The target is a YbjN domain-containing protein from Oxalobacteraceae.

Target sequence: MDANLFTQSETNGLQMRDVSLFDDGSGGSCTLHVQTSPFQAQVVFFFDDPSLSAFVEQLKGLENTLEGQARLGNTYEDPYIRFVGNGMGHVIVDGVLQVSGDHMQRLEFEFRTDQTALGPFIQGLLEVAESNKL

Starting antibody Fv, with the heavy chain (HC) and light chain (LC) each numbered sequentially: VH: QVQLQQSGPELVRPGASVKMSCKASGYTITKSKMHWVKQRPGQALEWIGMIIPRDGYITLNQKFRGKATLNVDKSSNTAYMQLSSLTSEDSAVYYCARLGSYSAYWGQGTTLTVSS VL: DIQMTQSPASLSASVGETVTITCRASENLKKGVTWYQQKQGKSPQLLVYNSDNLAEGVPSRFSGSGSGTQFSLKINSLQPEDFGGYFCQHEYRNSVTFGGGTKLEVK

Folding the sequences together gives this model.
């Protein structure tokens, strides 16, 4: 079950695919796809801060007030995805993707969208949470 | 009831490899992370690494890169750790553990003795 | 990496006494600390999670506290079954660090 952030720019977007929450409260994982022209990336994304439900509440607040932020990632800031409102309807989406192994790969990204992209993304996250039988 | 059942004691020669198992019951192994921990006699716990069984993602303590290999078999609900190029420094009890936000389950430990 | 320094390494006390075991982190933690009891020859058992929450079935004489770099496990009115080993733990992303341990012995 997936959550998709499609922007008006078709060349920028973010998808959380195959989202799964661990049954012991230690977080979750997904396959994260980011398109930010000219780059795109696909990585396994582990997240444990905040809870997925708290992240959704932050997104709802941002959608409602056009201010504030919502962040999902690791407690110590890398990797993460973040949504920041400017109070006027623009939303900056940024984050850090990271893969460790023999060689580390790291992508810092940023693109702009607006609050109208948030509703479908939020709905996707709610549906994912229900299908994982939280 | 969550339980982690580890394989029995091992006595091996220096330079050999050993593979030990950790069978989970009371939950599906793909629904959590699995950690491995070393404890030499009278010493502190030392974290070896972690595997996320659902997608095979592994994080190792740098000290154990090249020494430890982590795997899972989803169909048997079992995690595995292989230790290679054994020396006397590898003689220890090895635990598997499921470490959650509000719970922790540890296997009973596998004793490894490396002796010439 | 974050280092966890646990003190004291060894502690002698009598039944009925109150003891405190401390873990200090090398930098401010953004997550809580976990405390375990480990009897000789046995695997660790969970006592406290997220610094100050008692695990299911743990007697109320145990309590945890702390934030930032300083964390404590307190045992009020020691019982004979409380003697043994104690460890703190912290998780950073998917890595785990343990304190050096405290051996609590009967005086």
């Amino acid at each position: 079950m997936d959550a998709n952030l499609f922007t008006q720019s078709e060349t920028n977007g973010l998808q959380m695919r195959d989202v799964s929450l661990f049954d012991d409260g230690s977080g979750g994982s997904c396959t994260l796809h980011v398109q930010t022209s000219p780059f795109q990336a696909q990585v396994v994304f582990f997240f444990d801060d905040p809870s997925l439900s708290a992240f959704v509440e932050q997104l709802k607040g941002l959608e409602n007030t056009l201010e504030g932020q919502a962040r999902l990632g690791n407690t110590y800031e890398d990797p993460y995805i973040r949504f920041v409102g400017n109070g006027m309807g623009h939303v900056i989406v940024d984050g850090v993707l990271q893969v460790s192994g023999d060689h580390m790969q790291r992508l810092e990204f940023e693109f702009r969208t607006d609050q109208t992209a948030l509703g479908p993304f939020i709905q996707g996250l709610l549906e994912v949470a229900e299908s994982n039988k939280l | 009831q969550v339980q982690l059942q580890q394989s029995g004691p091992e006595l091996v020669r220096p330079g050999a490899s050993v593979k030990m198992s950790c069978k989970a019951s009371g939950y599906t192994i793909t629904k959590s992370k699995m950690h491995w921990v070393k404890q030499r006699p009278g010493q502190a716990l030392e974290w070896i690494g972690m595997i996320i069984p659902r997608d095979g993602y592994i994080t190792l303590n740098q000290k154990f890169r090249g020494k430890a290999t982590l795997n899972v078999d989803k169909s048997s609900n079992t995690a595995y750790m292989q230790l290679s190029s054994l020396t006397s420094e590898d003689s220890a009890v090895y635990y598997c553990a499921r470490l959650g936000s509000y719970s922790a389950y540890w296997g009973q430990g596998t004793t490894l003795t490396v002796s010439s | 990496d974050i280092q966890m320094t646990q003190s004291p390494a060894s502690l002698s006390a009598s039944v009925g006494e109150t003891v405190t075991i401390t873990c200090r982190a090398s930098e401010n933690l953004k997550k809580g600390v976990t405390w375990y009891q480990q009897k000789q020859g046995k695997s660790p058992q969970l006592l406290v999670y997220n610094s100050d929450n008692l695990a299911e079935g743990v007697p109320s004489r145990f309590s945890g506290s702390g934030s930032g770099t300083q964390f404590s496990l307190k045992i009020n009115s020691l019982q004979p079954e409380d003697f043994g080993g104690y460890f703190c733990q912290h998780e950073y992303r998917n890595s785990v660090t343990f304190g050096g341990g405290t051996k609590l012995e009967v005086k």

All structures and binding outcomes here come from computational prediction, and none has been measured.

## Round 1: LC N94->F

LC N94->F gave a predicted gain over the starting design and became the parent sequence. The asparagine, in CDR-L3, had rested against target F46, a strand residue. Phenylalanine kept that contact, and HC Y57 now reached the same target ring. A hydrophobic side chain probably suited this aromatic surface better than a polar amide did.

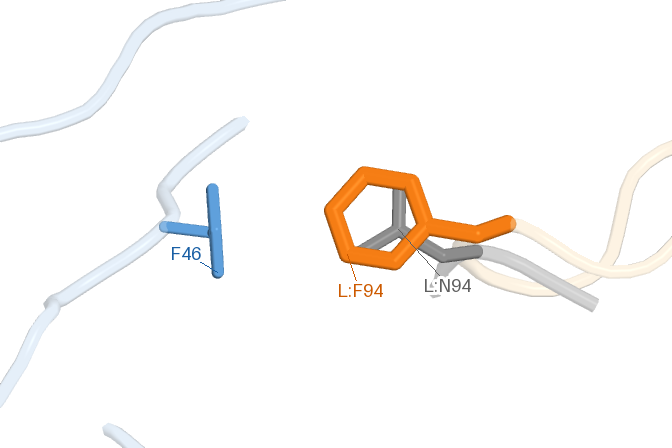
LC N94->F beside target F46, with the old side chain in gray, the new one in orange and the target in blue. Dashes in these pictures mark polar contacts in a single prediction; a bond that most other predictions lack is treated as absent in the text.

## Round 2: HC S32->V + LC Y92->N

With HC S32->V + LC Y92->N, predicted affinity was lower, and the parent stayed. In CDR-H1, the serine had grazed target F22 and D24, whereas valine sat against D24, offering only hydrocarbon to a carboxylate. In CDR-L3, asparagine still touched target Y76 but lacked the tyrosine's broad ring. Either change could have been costly, and new contacts elsewhere, including HC K33 with target F46, did not compensate.

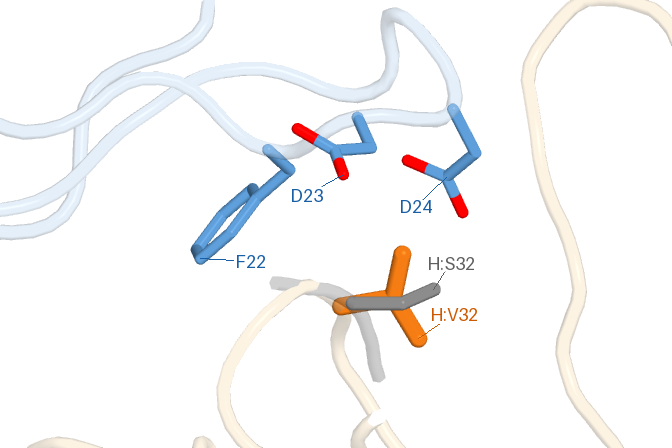
HC S32->V with target F22, D23 and D24.

## Round 3: HC L99->F + LC K31->G

HC L99->F + LC K31->G produced a large predicted loss and was dropped. The CDR-H3 leucine had only skimmed target D24, but the CDR-L1 lysine had formed a salt bridge with target D48 and leaned on T75. Glycine could supply neither side-chain interaction. The complex could not be modelled reliably, so there were no new contacts to interpret, and the bulkier phenylalanine may also have contributed.

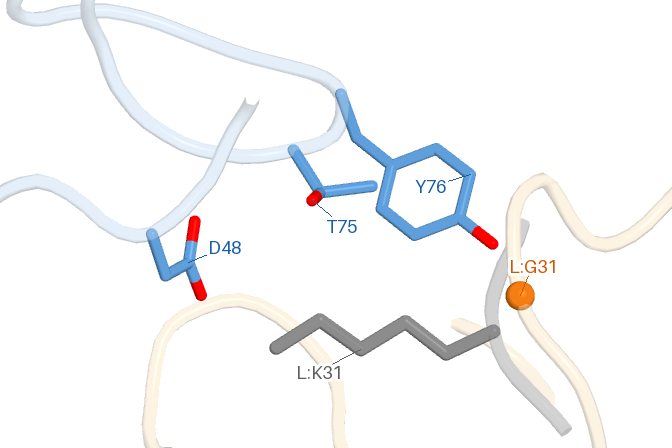
LC K31->G with target D48, T75 and Y76.

## Round 4: HC S101->R + LC K31->N

The HC S101->R + LC K31->N variant ranked far lower and was discarded. In CDR-H3, arginine preserved the serine's hydrogen bonds to the backbone of target D24 and G25 and added one to the backbone of D48. The LC asparagine stayed against target T75 but lost the salt bridge to D48. That missing charge pair was a plausible cause, though the much larger HC side chain could have carried its own cost.

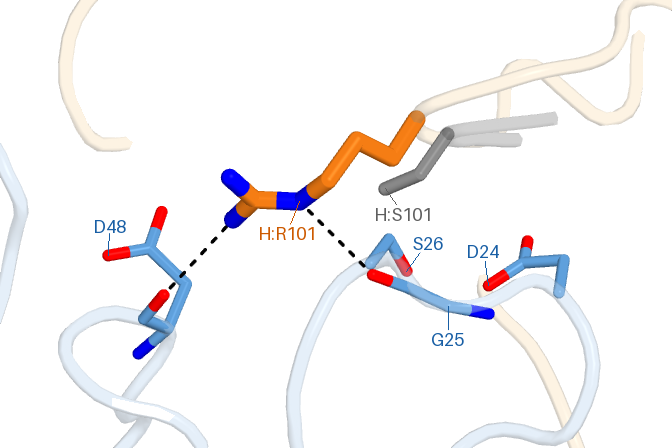
HC S101->R with target D24, G25, S26 and D48.

## Round 5: HC D55->H + LC S51->T

Predicted binding was stronger with HC D55->H + LC S51->T, and both were carried forward. The CDR-H2 aspartate had hydrogen-bonded to target S29 while lying against V44 and F46. Histidine kept the S29 bond, added bonds to target D18 and fitted against S29, C30 and V44. Next door, HC R54 exchanged its hydrogen bonds to target D18 and S29 for a salt bridge with D18.

A ring that can hydrogen-bond probably suited this partly greasy, partly acidic patch better than a carboxylate. LC position 51, in CDR-L2, had no persistent target contact with either residue, but its contribution was not tested separately.

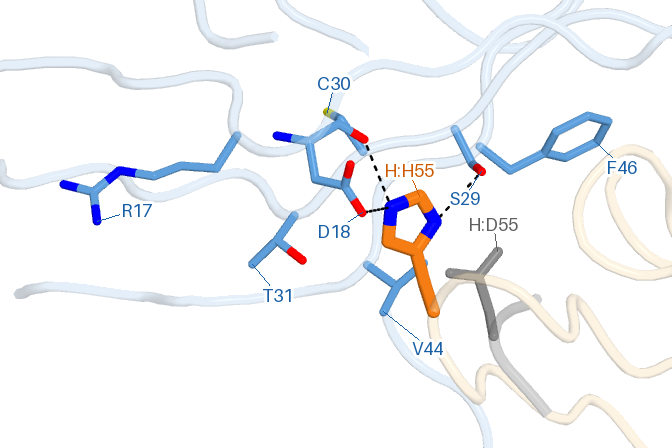
HC D55->H with target D18, S29, C30, V44, F46 and their neighbours.

## Round 6: HC G56->D + LC Y92->R

HC G56->D + LC Y92->R ranked higher and became the new parent sequence. The LC arginine maintained the tyrosine's contact with target Y76 and added a salt bridge to E77, while LC R93 also settled against E77. Arginine's long, flat-tipped side chain could plausibly serve both the ring and the acid. HC position 56, in CDR-H2, made no lasting target contact before or after, although the flanking HC H55 and Y57 both came against target F46. An indirect benefit from the aspartate therefore remained possible.

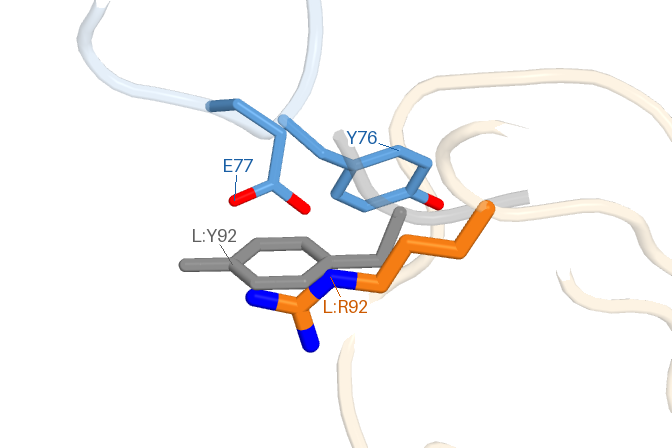
LC Y92->R with target Y76 and E77.

## Round 7: HC S101->T + LC R93->D

A predicted loss followed HC S101->T + LC R93->D, so neither was kept. Threonine retained the serine's hydrogen bonds and added one to the backbone of target S26. The CDR-L3 aspartate replaced arginine's contact with target E77 by contacts with N74 and Y76 and bonds to the backbone of Y76 and E77. However, it put negative charge near an acidic loop, and HC Y102 came away from target D24 and G25. Either effect may have outweighed the extra hydrogen bonds.

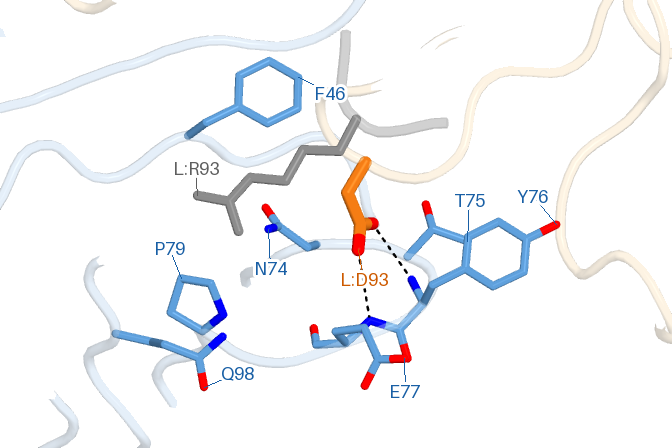
LC R93->D with target N74, T75, Y76, E77 and surrounding residues.

## Round 8: LC K30->V

LC K30->V alone was expected to be a much weaker binder and was set aside. Like the CDR-L1 lysine, valine touched target T75 and Y76 and made a backbone hydrogen bond to Y76, so the local contacts did not explain the drop. Elsewhere, LC K31 traded its packing against Y76 for a backbone bond, and HC Y102 lost target D24 and G25. Removing a positive charge near an acidic target, or adding a branched side chain, may have shifted how the Fv sat.

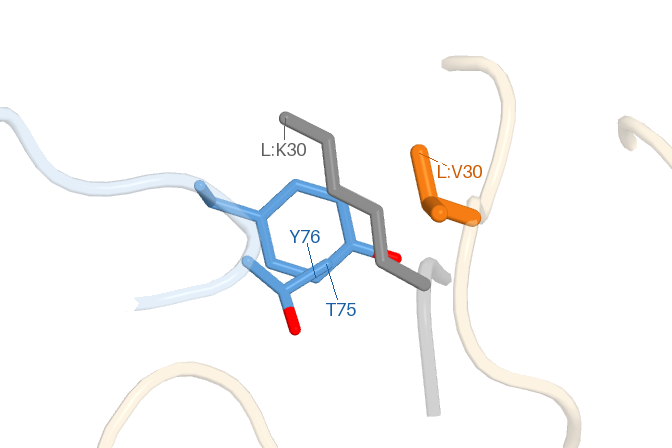
LC K30->V with target T75 and Y76.

## Round 9: HC G100->E

Predicted affinity fell with HC G100->E, leaving the parent unchanged. The CDR-H3 glycine had made only glancing contact with target D24, and glutamate brought a like charge right up to it. HC S101 lost its hydrogen bonds to the backbone of target D24 and G25, and HC Y102 lost G25. Repulsion, added bulk or the loss of glycine's flexibility could each have unseated the loop.

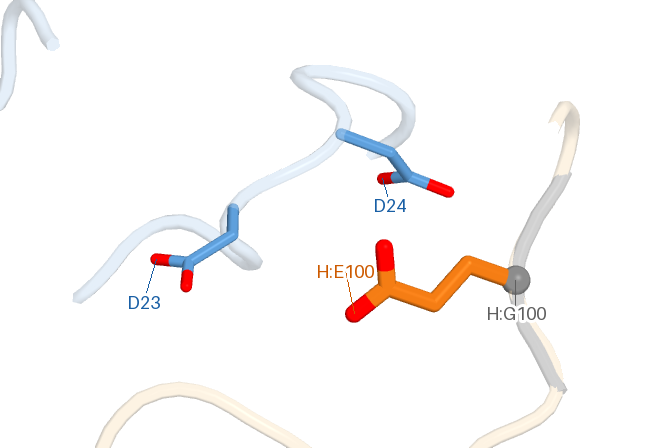
HC G100->E with target D23 and D24.

## Round 10: HC L99->Q + LC K31->H

For HC L99->Q + LC K31->H, predicted binding was far weaker, and the pair was rejected. Glutamine remained at the edge of the interface, as leucine had. Histidine hydrogen-bonded to target T75 and made a backbone bond with Y76, but the salt bridge to D48 disappeared, as did the HC Y102 contacts with target D24 and G25. As in round 4, a largely neutral polar residue seemed a poor replacement for lysine, though the HC substitution again confounded the comparison.

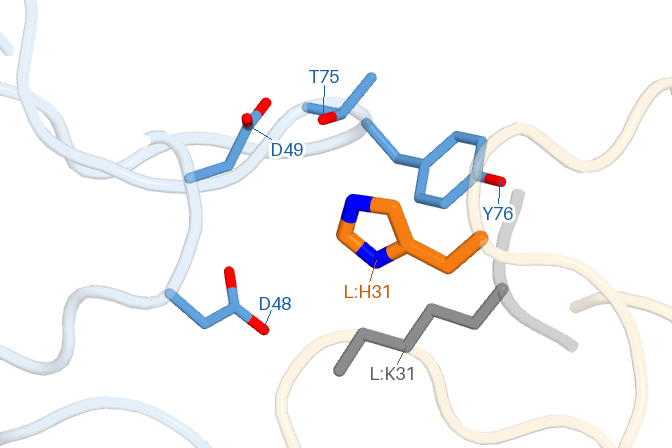
LC K31->H with target D48, D49, T75 and Y76.

## Round 11: HC L99->N + LC L29->I

HC L99->N + LC L29->I ranked lower and was not retained. Before and after, the HC residue only brushed target D24, and the CDR-L1 residue only brushed Y76. The changes appeared nearby: HC S101 lost its backbone bond to D24 and the framework residue LC I2 left Y76, although HC R98 gained a salt bridge to target D23. One or both leucines may have helped shape the contacting loops.

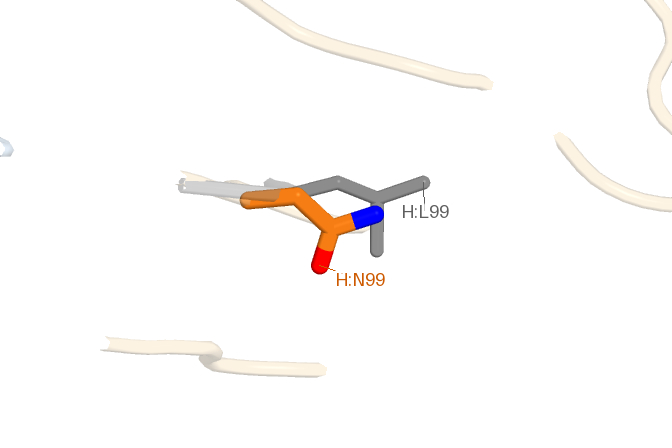
HC L99->N, with no target residue near enough to be drawn.

## Round 12: LC K31->R + LC R93->G

LC K31->R + LC R93->G led to a predicted loss, and the parent stood. Arginine at LC position 31 preserved the salt bridge to target D48 and the contacts with T75 and Y76. Glycine at LC position 93 gave up target E77 and scarcely reached Y76. The loss was milder than in the rounds that removed the charge at LC position 31, consistent with that salt bridge mattering. The missing LC R93 side chain could explain the deficit, but it was not isolated.

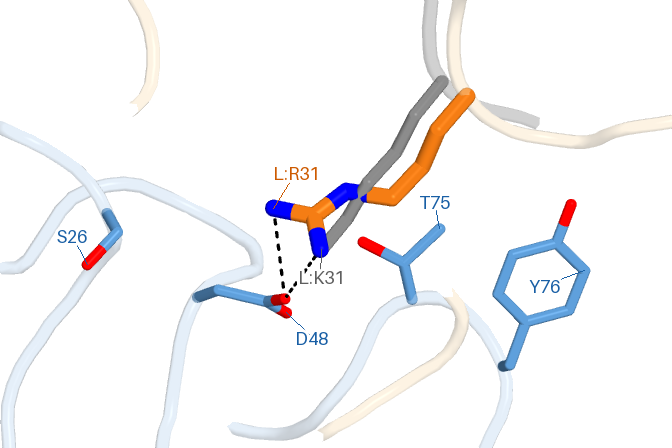
LC K31->R with target S26, D48, T75 and Y76.

## Round 13: LC R92->D

On its own, LC R92->D weakened predicted binding and was dropped. Aspartate still touched target Y76, but the salt bridge to E77 was gone, and HC I52, H55 and Y57 all lost contact with target F46. Tyrosine, asparagine, arginine and aspartate had all contacted Y76 from this position, yet only arginine paired with E77. This supported a role for positive charge here.

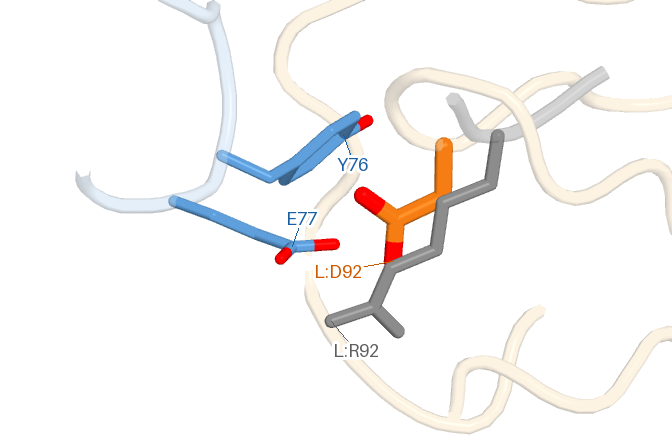
LC R92->D with target Y76 and E77.

## Round 14: LC S95->I

LC S95->I left predicted affinity essentially unchanged, and the parent kept its serine. Neither residue at this CDR-L3 position engaged the target consistently, and no other contacts changed. The added hydrophobic surface apparently found no partner, even directly beside LC F94.

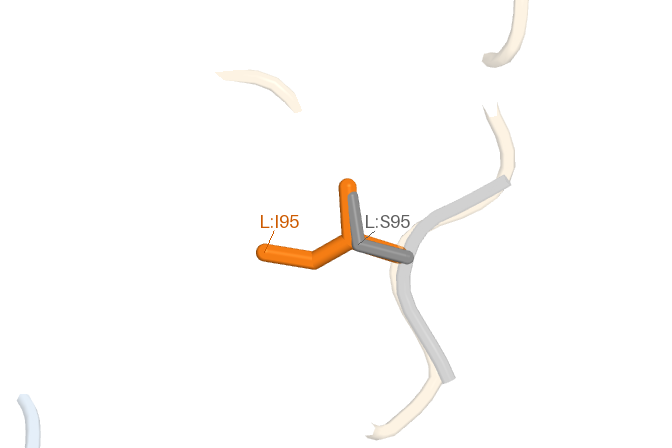
LC S95->I, with no target residue within drawing distance.

## Round 15: HC R54->T + HC G100->L

HC R54->T + HC G100->L was expected to bind far more weakly and was discarded. The CDR-H2 arginine had lain against target S20 and, in several other models, paired with D18. Threonine removed that reach and charge, while leucine added bulk where glycine had sat near target D24. No trustworthy binding mode emerged, so the causes could not be separated. Together with round 9, the result hinted that HC position 100 had little room for a side chain.

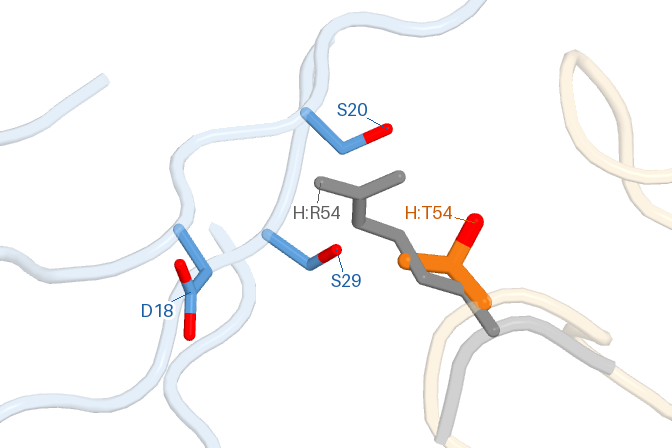
HC R54->T with target D18, S20 and S29.

## Round 16: HC S32->H + LC F94->L

HC S32->H + LC F94->L ranked about level with the parent and was not adopted. Histidine kept the hydrogen bond that serine made to target D24 in this parent, and it added packing against F22 and D24. Leucine held the contact with target F46, although HC H55 and Y57 lost theirs and HC K33 lost its bond to target S26. Both substitutions may have been tolerated, or their effects may have cancelled.

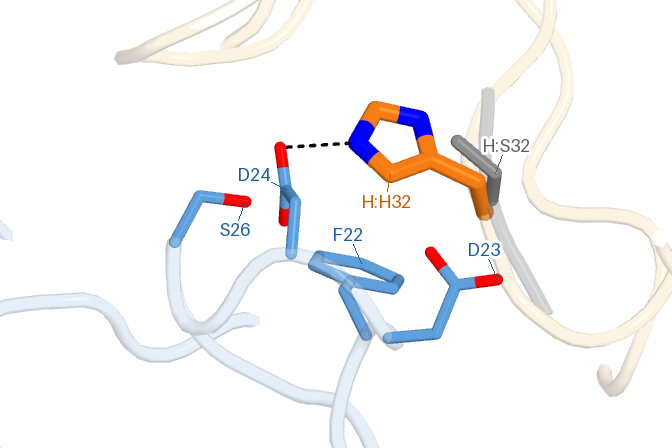
HC S32->H with target F22, D23, D24 and S26.

## The final design

The best design was the parent sequence established in round 6, carrying HC D55->H + HC G56->D + LC S51->T + LC Y92->R + LC N94->F. Its interface was modelled with confidence, and its predicted binding was far stronger than that of the starting design.

Final sequence: VH: QVQLQQSGPELVRPGASVKMSCKASGYTITKSKMHWVKQRPGQALEWIGMIIPRHDYITLNQKFRGKATLNVDKSSNTAYMQLSSLTSEDSAVYYCARLGSYSAYWGQGTTLTVSS VL: DIQMTQSPASLSASVGETVTITCRASENLKKGVTWYQQKQGKSPQLLVYNTDNLAEGVPSRFSGSGSGTQFSLKINSLQPEDFGGYFCQHERRFSVTFGGGTKLEVK

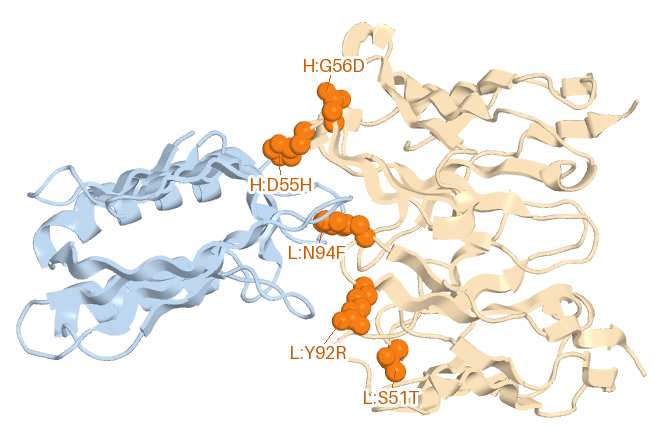
The final complex, with the target in pale blue, the binder in pale orange and the side chains that differ from the start as orange spheres.

## What this target wants

The predictions favored positive charge facing the target's acids: LC K31 at D48, LC R92 and R93 at E77, and HC K33 at D24. They also favored keeping LC K30 against target T75 and Y76, with LC I2, H90 and R92 helping to surround that tyrosine. Of these residues, only LC K30 and R92 were tested by single substitutions.

At target F46, the models preferred hydrophobic or ring-bearing partners, supplied by HC I52, H55 and Y57 and by LC F94, where leucine may also serve. HC H55 additionally hydrogen-bonded to target S29, with HC R54 alongside at S20. The target loop from F22 to S26 was held partly through backbone bonds from HC K31 and S101, with HC Y102 lying against it. The predictions favored leaving HC L99, G100 and S101 intact there, and a hydrogen-bonding residue at HC position 32.

The changes to avoid, on this computed evidence, were acids facing target D24 or E77, removal of the CDR-L1 positive charges, and bulk at HC position 100. Extra hydrogen bonds did not rescue variants that gave up a salt bridge, and added hydrophobicity brought no predicted gain where it could not reach the target.